# Fitting a helical minibinder to a cobalamin biosynthesis protein

How can one small protein satisfy a surface that is both greasy and charged? The site on our target, a bifunctional adenosylcobalamin biosynthesis protein from Rhodobacterales, posed that problem: leucines, methionines and a phenylalanine lay among acidic and basic side chains. Covering hydrocarbon generally pays, while covering a charge without giving it a partner generally costs.

The target sequence was: MGYPKLSLILGGAASGKSSFAEKCVMQTNLPRSYLATAQGLDDEMQKKIQIHQRDRGPNWATTEVPIDLPGAVLEQPEGNVILIDCLTLWLTNLMLADQDCDRATQALFLAIQSRSAPVFTVSNETGHSVIPETSLGRKFQRLQGRLNMQAAAEANLVVMIIAGLPQILKGNLPWLSQ

The starting binder, a 67-residue minibinder, was: MSEEVIEKFEELIEKADEENAKLIFRFMINMMDLYADDDDGELTDEDYEKLEDKMYEFIEKHNIKLR

The predicted pose of the binder on its target:
Amino acid sequence: MGYPKLSLILGGAASGKSSFAEKCVMQTNLPRSYLATAQGLDDEMQKKIQIHQRDRGPNWATTEVPIDLPGAVLEQPEGNVILIDCLTLWLTNLMLADQDCDRATQALFLAIQSRSAPVFTVSNETGHSVIPETSLGRKFQRLQGRLNMQAAAEANLVVMIIAGLPQILKGNLPWLSQ
Amino acid sequence: MSEEVIEKFEELIEKADEENAKLIFRFMINMMDLYADDDDGELTDEDYEKLEDKMYEFIEKHNIKLR
């Protein structure tokens, strides 16, 4: 196989990070699980989620996972590569539910470590995120920063996407890609 | 444009009660991230206009007081 066990794909809003992560997953040529943390909070959002799933095509096993991401990781078929899209929205779900984000994050990475097939995850880079300057926004920035540091420490590959172009921060890409 | 929309969300979050502030915050983050994923890495002027429109719809639906 030769792929890292855990890859973290970082980028700002509109950076191309999800598209890059999807391409990485497809390159493994393994059966693919997509763990979606977005929630359809209104009709338009629900439609966009459905369109996104259709555009990805039928070769992805999609599961909606707002909260129990560690459990969902463990439930995926053992041979499947997993794409978690994304840790940012997962964090907002945890905050709204008053969950212990540090404990949930620790559980997630333990679940990932138990996998033999690769896991790819997407998260927002905090320095370029558009976040409200409020007490909730400041809490979110602190938690997002901590989550990203933990993810980067656990990951074997860390890539930052800037204007659709990958910058390797840690590890090596198993192939040359753009 | 995008700065104006974000500032509007900031006002709503600061003026809403704790429960509604959390709802507004999650709504904003989910909408912005969903549009970024949908546009293959770029948010358009139309995306920001949709976010603003959805903000007003969300406020009305949840009977959140503006100002």

Every structure and outcome here was a computer's prediction, and none came from the bench. At each step, a script edited the best design so far, which I'll call the reference, and the variant was compared with it.

## 1. E10S and M28Y

The E10S and M28Y change was predicted to help binding, and it became the reference. On the binder's first helix, Glu10 had sat near the target's Glu133, acid against acid. Serine removed that charge and kept the hydrogen bond to the Glu133 backbone. On the second helix, Tyr28 touched the target's Pro132 as methionine had, and added a hydrogen bond to the backbone of Val130. This step alone could not divide the credit.

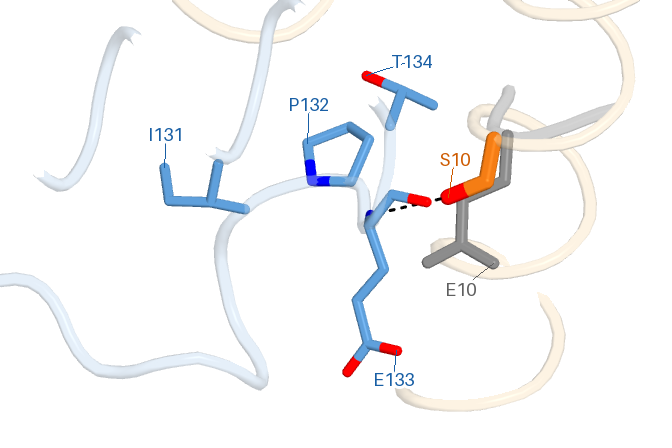
E10S beside target residues Ile131 to Thr134, with the old side chain gray, the new one orange and the target's residues blue. These views use one predicted model apiece and draw its polar contacts as dashes; the discussion ignores those that don't recur across predictions.

## 2. S2K, M31F and D37K

With S2K, M31F and D37K, the binder was predicted to hold the target more tightly, and all three were carried forward. Binder position 2 had no lasting contact either way, and Phe31 simply took methionine's place against the target's Met45. The clearest difference lay at position 37. Aspartate had only grazed the target's Ser18, whereas lysine lay along His52 and formed a salt bridge with Asp85. That pairing was a plausible, though unisolated, source of the gain.

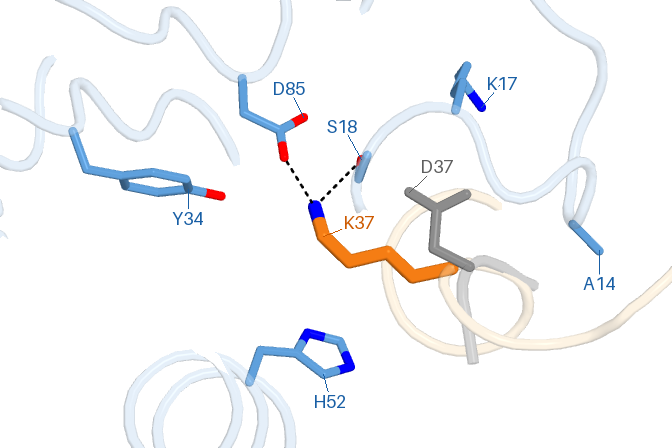
D37K with target residues including Ser18, His52 and Asp85.

## 3. A21I, L34V and K37L

In the A21I, L34V and K37L variant, predicted recognition of the target was poorer than in the reference, which stayed in place. The binder's Leu37 still reached the target's His52 but could not pair with Asp85. Its shorter Val34 gave up the target's Ala38 and met Lys48. Position 21 remained at the fringe. I suspected the lost salt bridge, the altered packing, or both.

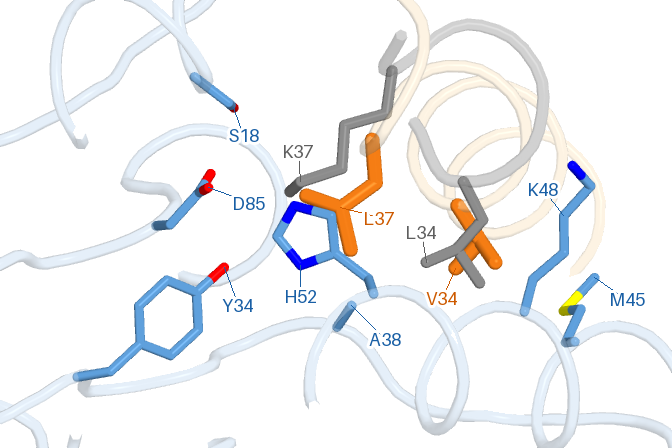
L34V and K37L with target residues including Ala38, Met45, His52 and Asp85.

## 4. F25M and N30D

Following F25M and N30D, the binder was expected to bind less tightly, so neither edit was kept. Its Phe25 had spread across a hydrophobic patch of the target; methionine slid toward Ile131 and Pro132 and left Thr92, Met95 and Leu96. The binder's Asn30 had hydrogen-bonded to the backbone of the target's Gln39. Aspartate, lacking the amide's donor, lost that bond along with the contact to Leu41. Either edit could have been costly.

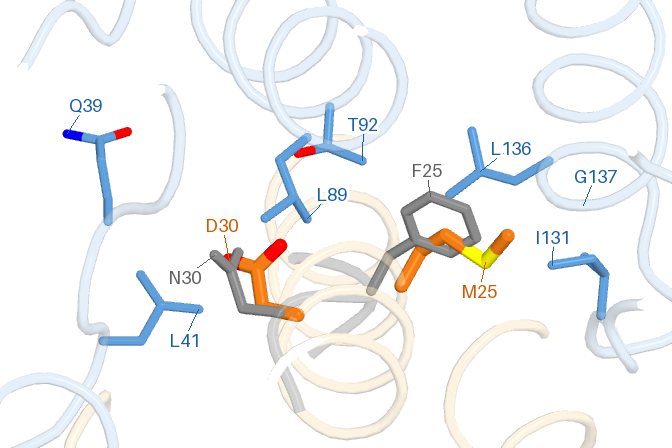
F25M and N30D with target residues including Gln39, Leu41, Thr92 and Leu136.

## 5. Y28M

Under Y28M, predicted binding was essentially unaffected, and the reference kept tyrosine. Restoring the binder's original methionine gave up the hydrogen bond to the target's Val130 but retained Pro132. The bond therefore looked dispensable, which pointed to E10S as the likelier contributor in step 1.

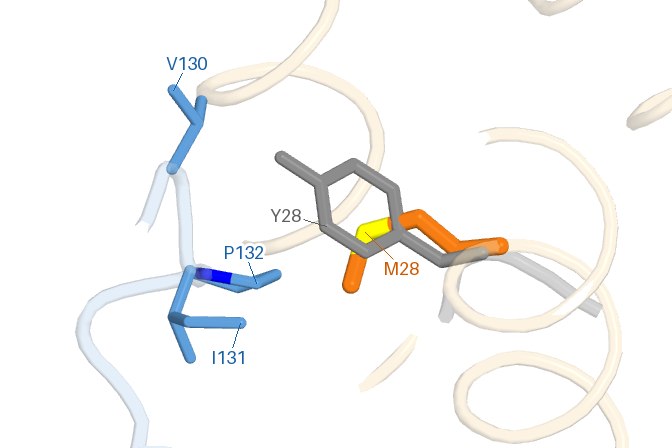
Y28M beside the target's Val130, Ile131 and Pro132.

## 6. F27V, F31Y and L34V

The F27V, F31Y and L34V change was predicted to hurt binding and was dropped. The binder's Phe27 had covered the target's Leu41 and Met45, while valine scarcely reached Leu41. Val34 lost the target's Ala38 and Ile49. Tyr31 did add a hydrogen bond to the target's Asp42, but that apparently could not offset trimming two hydrophobic side chains.

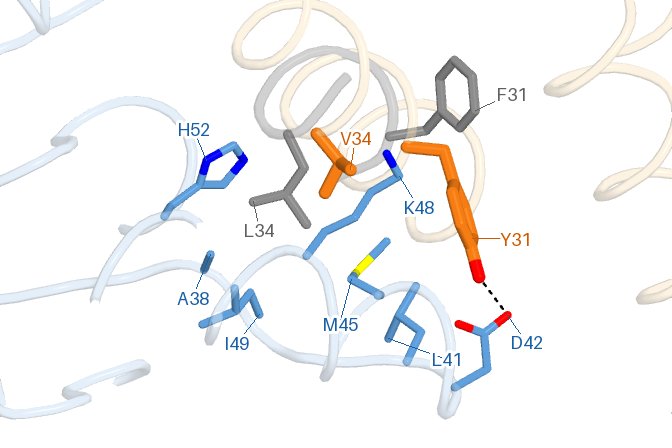
L34V and F31Y with target residues including Ala38, Asp42, Met45 and Ile49.

## 7. Y28F

With Y28F, the binder appeared in the prediction to bind about as tightly, and the reference stood. Removing the hydroxyl erased the hydrogen bond while leaving the ring against the target's Val130 and Pro132. This cleaner test again suggested that the bond added little.

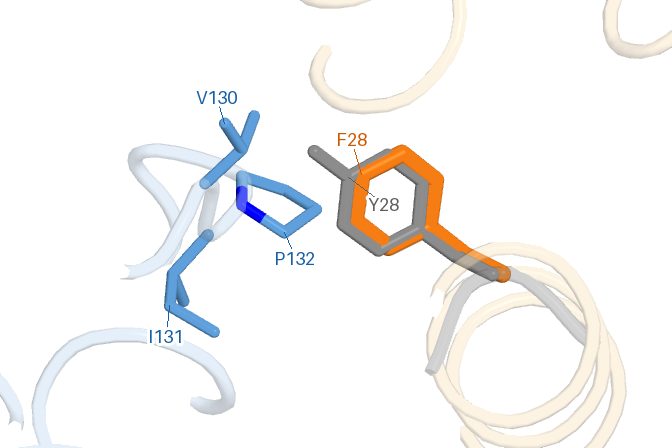
Y28F beside the target's Val130, Ile131 and Pro132.

## 8. G41D

In the G41D variant, computed recognition roughly equalled that of the reference, and the edit was not adopted. This position in a binder loop only brushed the target's Ala14, whether as glycine or aspartate. The new charge had no partner on the target.

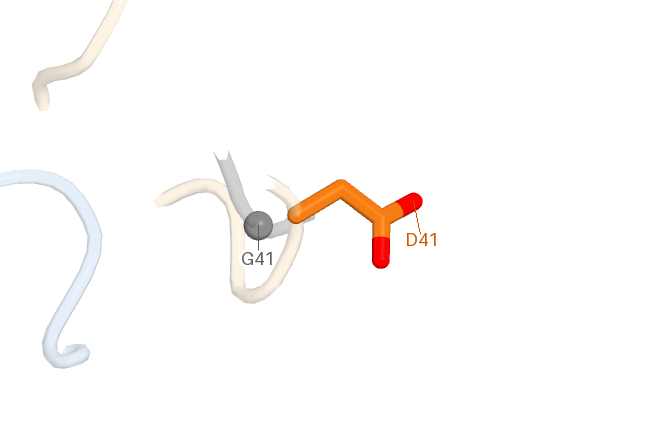
G41D, with the old binder laid onto the new pose and no target residue close enough to draw.

## 9. D33F and K54H

Following D33F and K54H, the binder was expected to bind about as tightly as the reference, which was retained. Its Asp33 had touched the target's Leu89; phenylalanine also reached Ala13, Thr88, Asn124 and Thr126. On the third helix, His54 traded lysine's salt bridge with the target's Glu44 for a hydrogen bond to Asp42. A gain may have cancelled a loss, or neither may have mattered much.

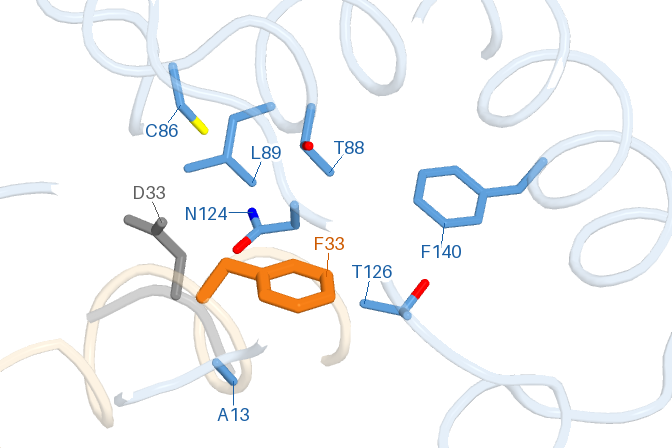
D33F with target residues including Ala13, Thr88, Leu89 and Asn124.

## 10. S10A, F25Y and Y28W

Under S10A, F25Y and Y28W, modelled binding was about the same, and none was kept. The binder's Ala10 lost the hydrogen bond to the target's Glu133. Tyr25 covered much the same patch as phenylalanine, exchanging the target's Phe140 for Pro132, and Trp28 preserved the backbone bond to Val130. Since alanine was tolerated here, shedding the acid at position 10 may have mattered more than having serine.

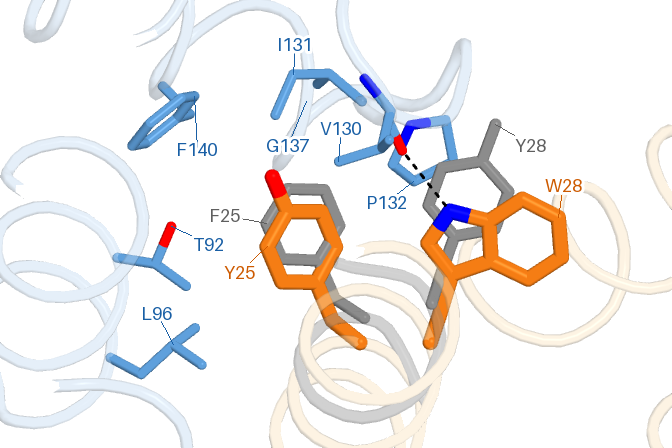
F25Y and Y28W with target residues including Leu96, Val130, Pro132 and Phe140.

## 11. I29M

The I29M change was predicted to help binding and gave us a new reference. In the middle of the binder's second helix, isoleucine had touched the target's Leu89 and Thr92. Methionine left Leu89, kept Thr92 and extended to Ile131 and Phe140. This edit came alone, so the credit was its own; probably the longer, unbranched chain fitted the hydrophobic patch better.

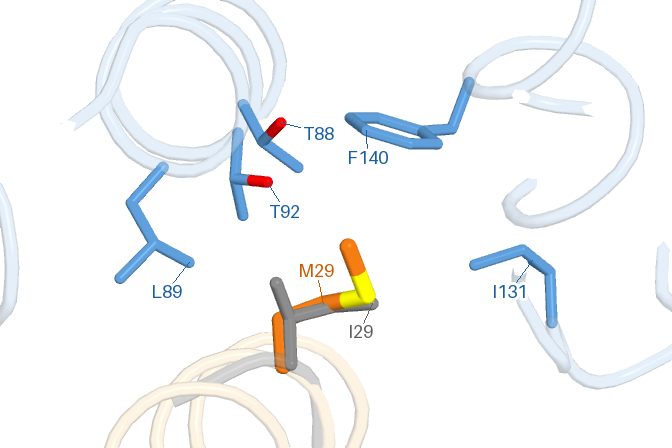
I29M with target residues including Leu89, Thr92, Ile131 and Phe140.

## 12. K22I, F25L and Y28I

With K22I, F25L and Y28I, the binder was predicted to bind about as tightly, and the reference was unchanged. Its Ile22 gave up the salt bridge to the target's Asp98 but added Met95 and Leu136. Leu25 retained only the target's Leu136 and Phe140, and Ile28 hardly met Val130. Perhaps isoleucine at 22 covered surface that the departing ring at 25 had exposed. Either way, neither ring was indispensable in this combination.

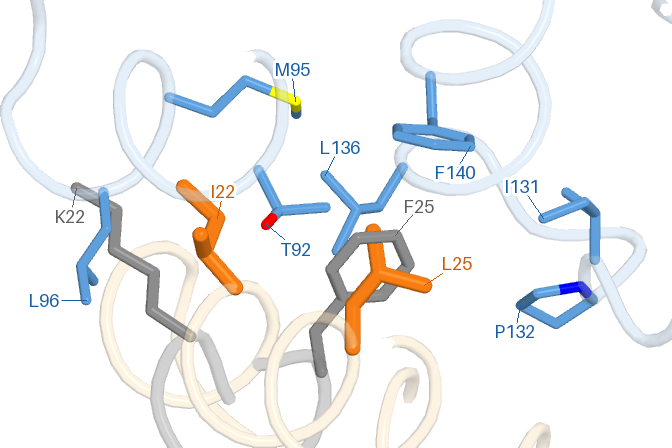
F25L and K22I with target residues including Met95, Leu96, Leu136 and Phe140.

## 13. F9V, L12F and D39S

In the F9V, L12F and D39S variant, predicted recognition improved, and it became the reference. Binder position 9 stayed at the edge of the target's Pro132, position 12 stayed out of contact, and Ser39 came just within reach of Ala14. Elsewhere, the binder's Lys37 and Asp38 gained hydrogen bonds to the target's Tyr34 and His52, respectively. The edited residues' own contacts did not explain the result.

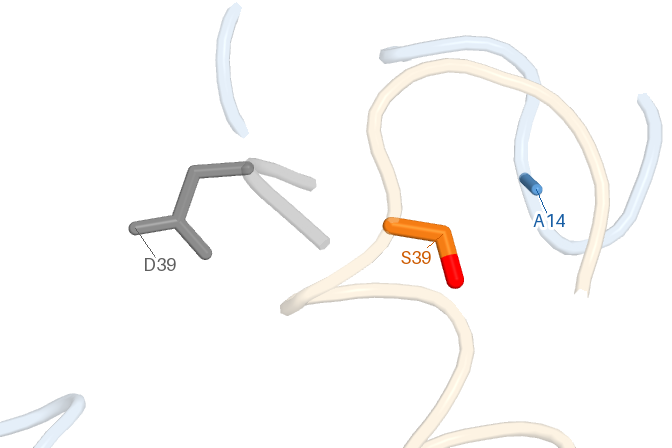
D39S near the target's Ala14, with the old binder laid onto the new pose.

## 14. K22R, F25M and K37E

Following K22R, F25M and K37E, the binder was expected to bind less tightly, and we kept the reference. Its Arg22 preserved lysine's contacts, but Met25 lost much of the hydrophobic patch, including the target's Phe140. Glu37 lost the bond to the target's Tyr34 and the salt bridge, and put a negative charge near the target's Glu22 and Asp85. Repulsion was a likely cost, although methionine at 25 had also featured in an earlier setback.

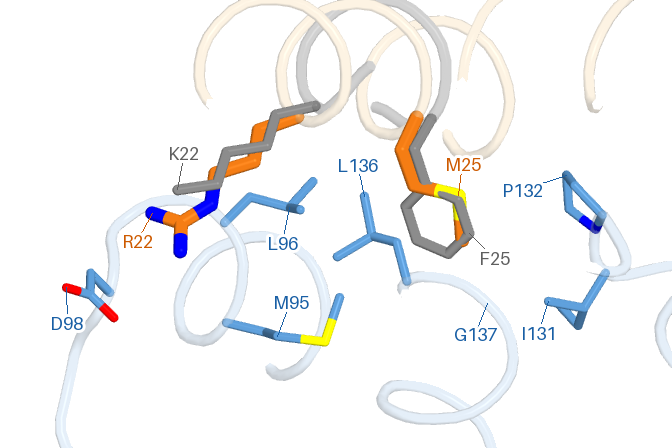
F25M and K22R with target residues including Met95, Leu96, Asp98 and Leu136.

## 15. D33W, L34F and D38W

Under D33W, L34F and D38W, predicted binding was far worse, and all three were discarded. The binder's Trp38 made no lasting contact, where aspartate had paired with the target's Lys48 and hydrogen-bonded to His52. Phe34 lost the target's Ala38, while Trp33 reached Ala38 and His52 and bonded to Asp85. Three bulky rings so close together may have crowded this stretch while stripping away useful polar contacts.

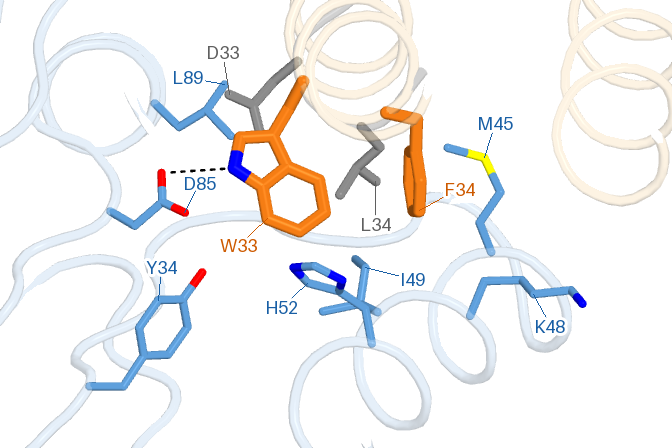
D33W and L34F with target residues including Met45, His52, Asp85 and Leu89.

## 16. R26V, D33E and A36G

The R26V, D33E and A36G change was predicted to help binding and was carried forward. The binder's Asp33 had sat near the like charge of the target's Asp85. Glutamate, one methylene longer, instead formed a salt bridge with Lys17 and a hydrogen bond with Asn124. Val26 kept the target's Leu96 and exchanged Leu41 for Thr92, while Gly36 drew back from Ala13 and Ala14. The newly partnered acid was an attractive explanation, but it was never tested alone.

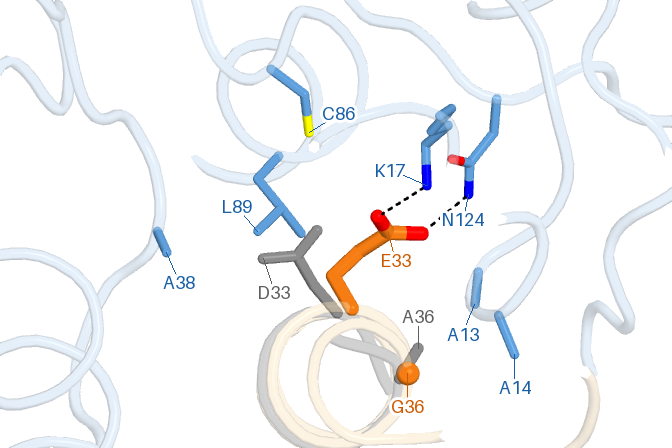
D33E and A36G with target residues including Ala13, Ala14, Lys17 and Asn124.

## What the predictions favored

Step 16 gave the best design overall, with a confidently modelled interface and far better predicted binding than the start. It carried S2K, F9V, E10S, L12F, R26V, M28Y, I29M, M31F, D33E, A36G, D37K and D39S.

Its sequence was: MKEEVIEKVSEFIEKADEENAKLIFVFYMNFMELYGKDSDGELTDEDYEKLEDKMYEFIEKHNIKLR

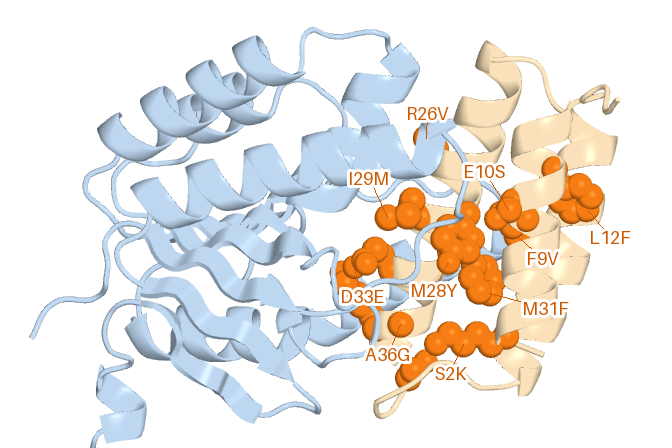
The final complex, with the target pale blue, the binder pale orange and side chains that differ from the start shown as orange spheres.

So what did this target want? The predictions favored a second helix with hydrophobic side chains toward its beginning and matched charges toward its end. Binder Phe25 and Met29 covered the patch around the target's Ile131 and Phe140, with methionine at 29 the one gain traced to a single edit. Phe27, Phe31 and Leu34 gathered around the target's Met45, and Asn30 bonded to its Gln39 backbone. Further along, the favored designs paired binder Glu33 with the target's Lys17, Lys37 with Asp85, and Asp38 with Lys48. Position 10 seemed best small and uncharged, while position 28 accepted varied hydrophobic residues.

The predictions disfavored variants with methionine at 25, aspartate at 30, valine at 27 or 34, leucine or glutamate at 37, or large rings crowded into 33, 34 and 38. Each of those warnings came from combined edits, so none was established alone. Overall, the predictions favored side chains sized to the hydrophobic surface, and charges that could reach an opposite charge on the target.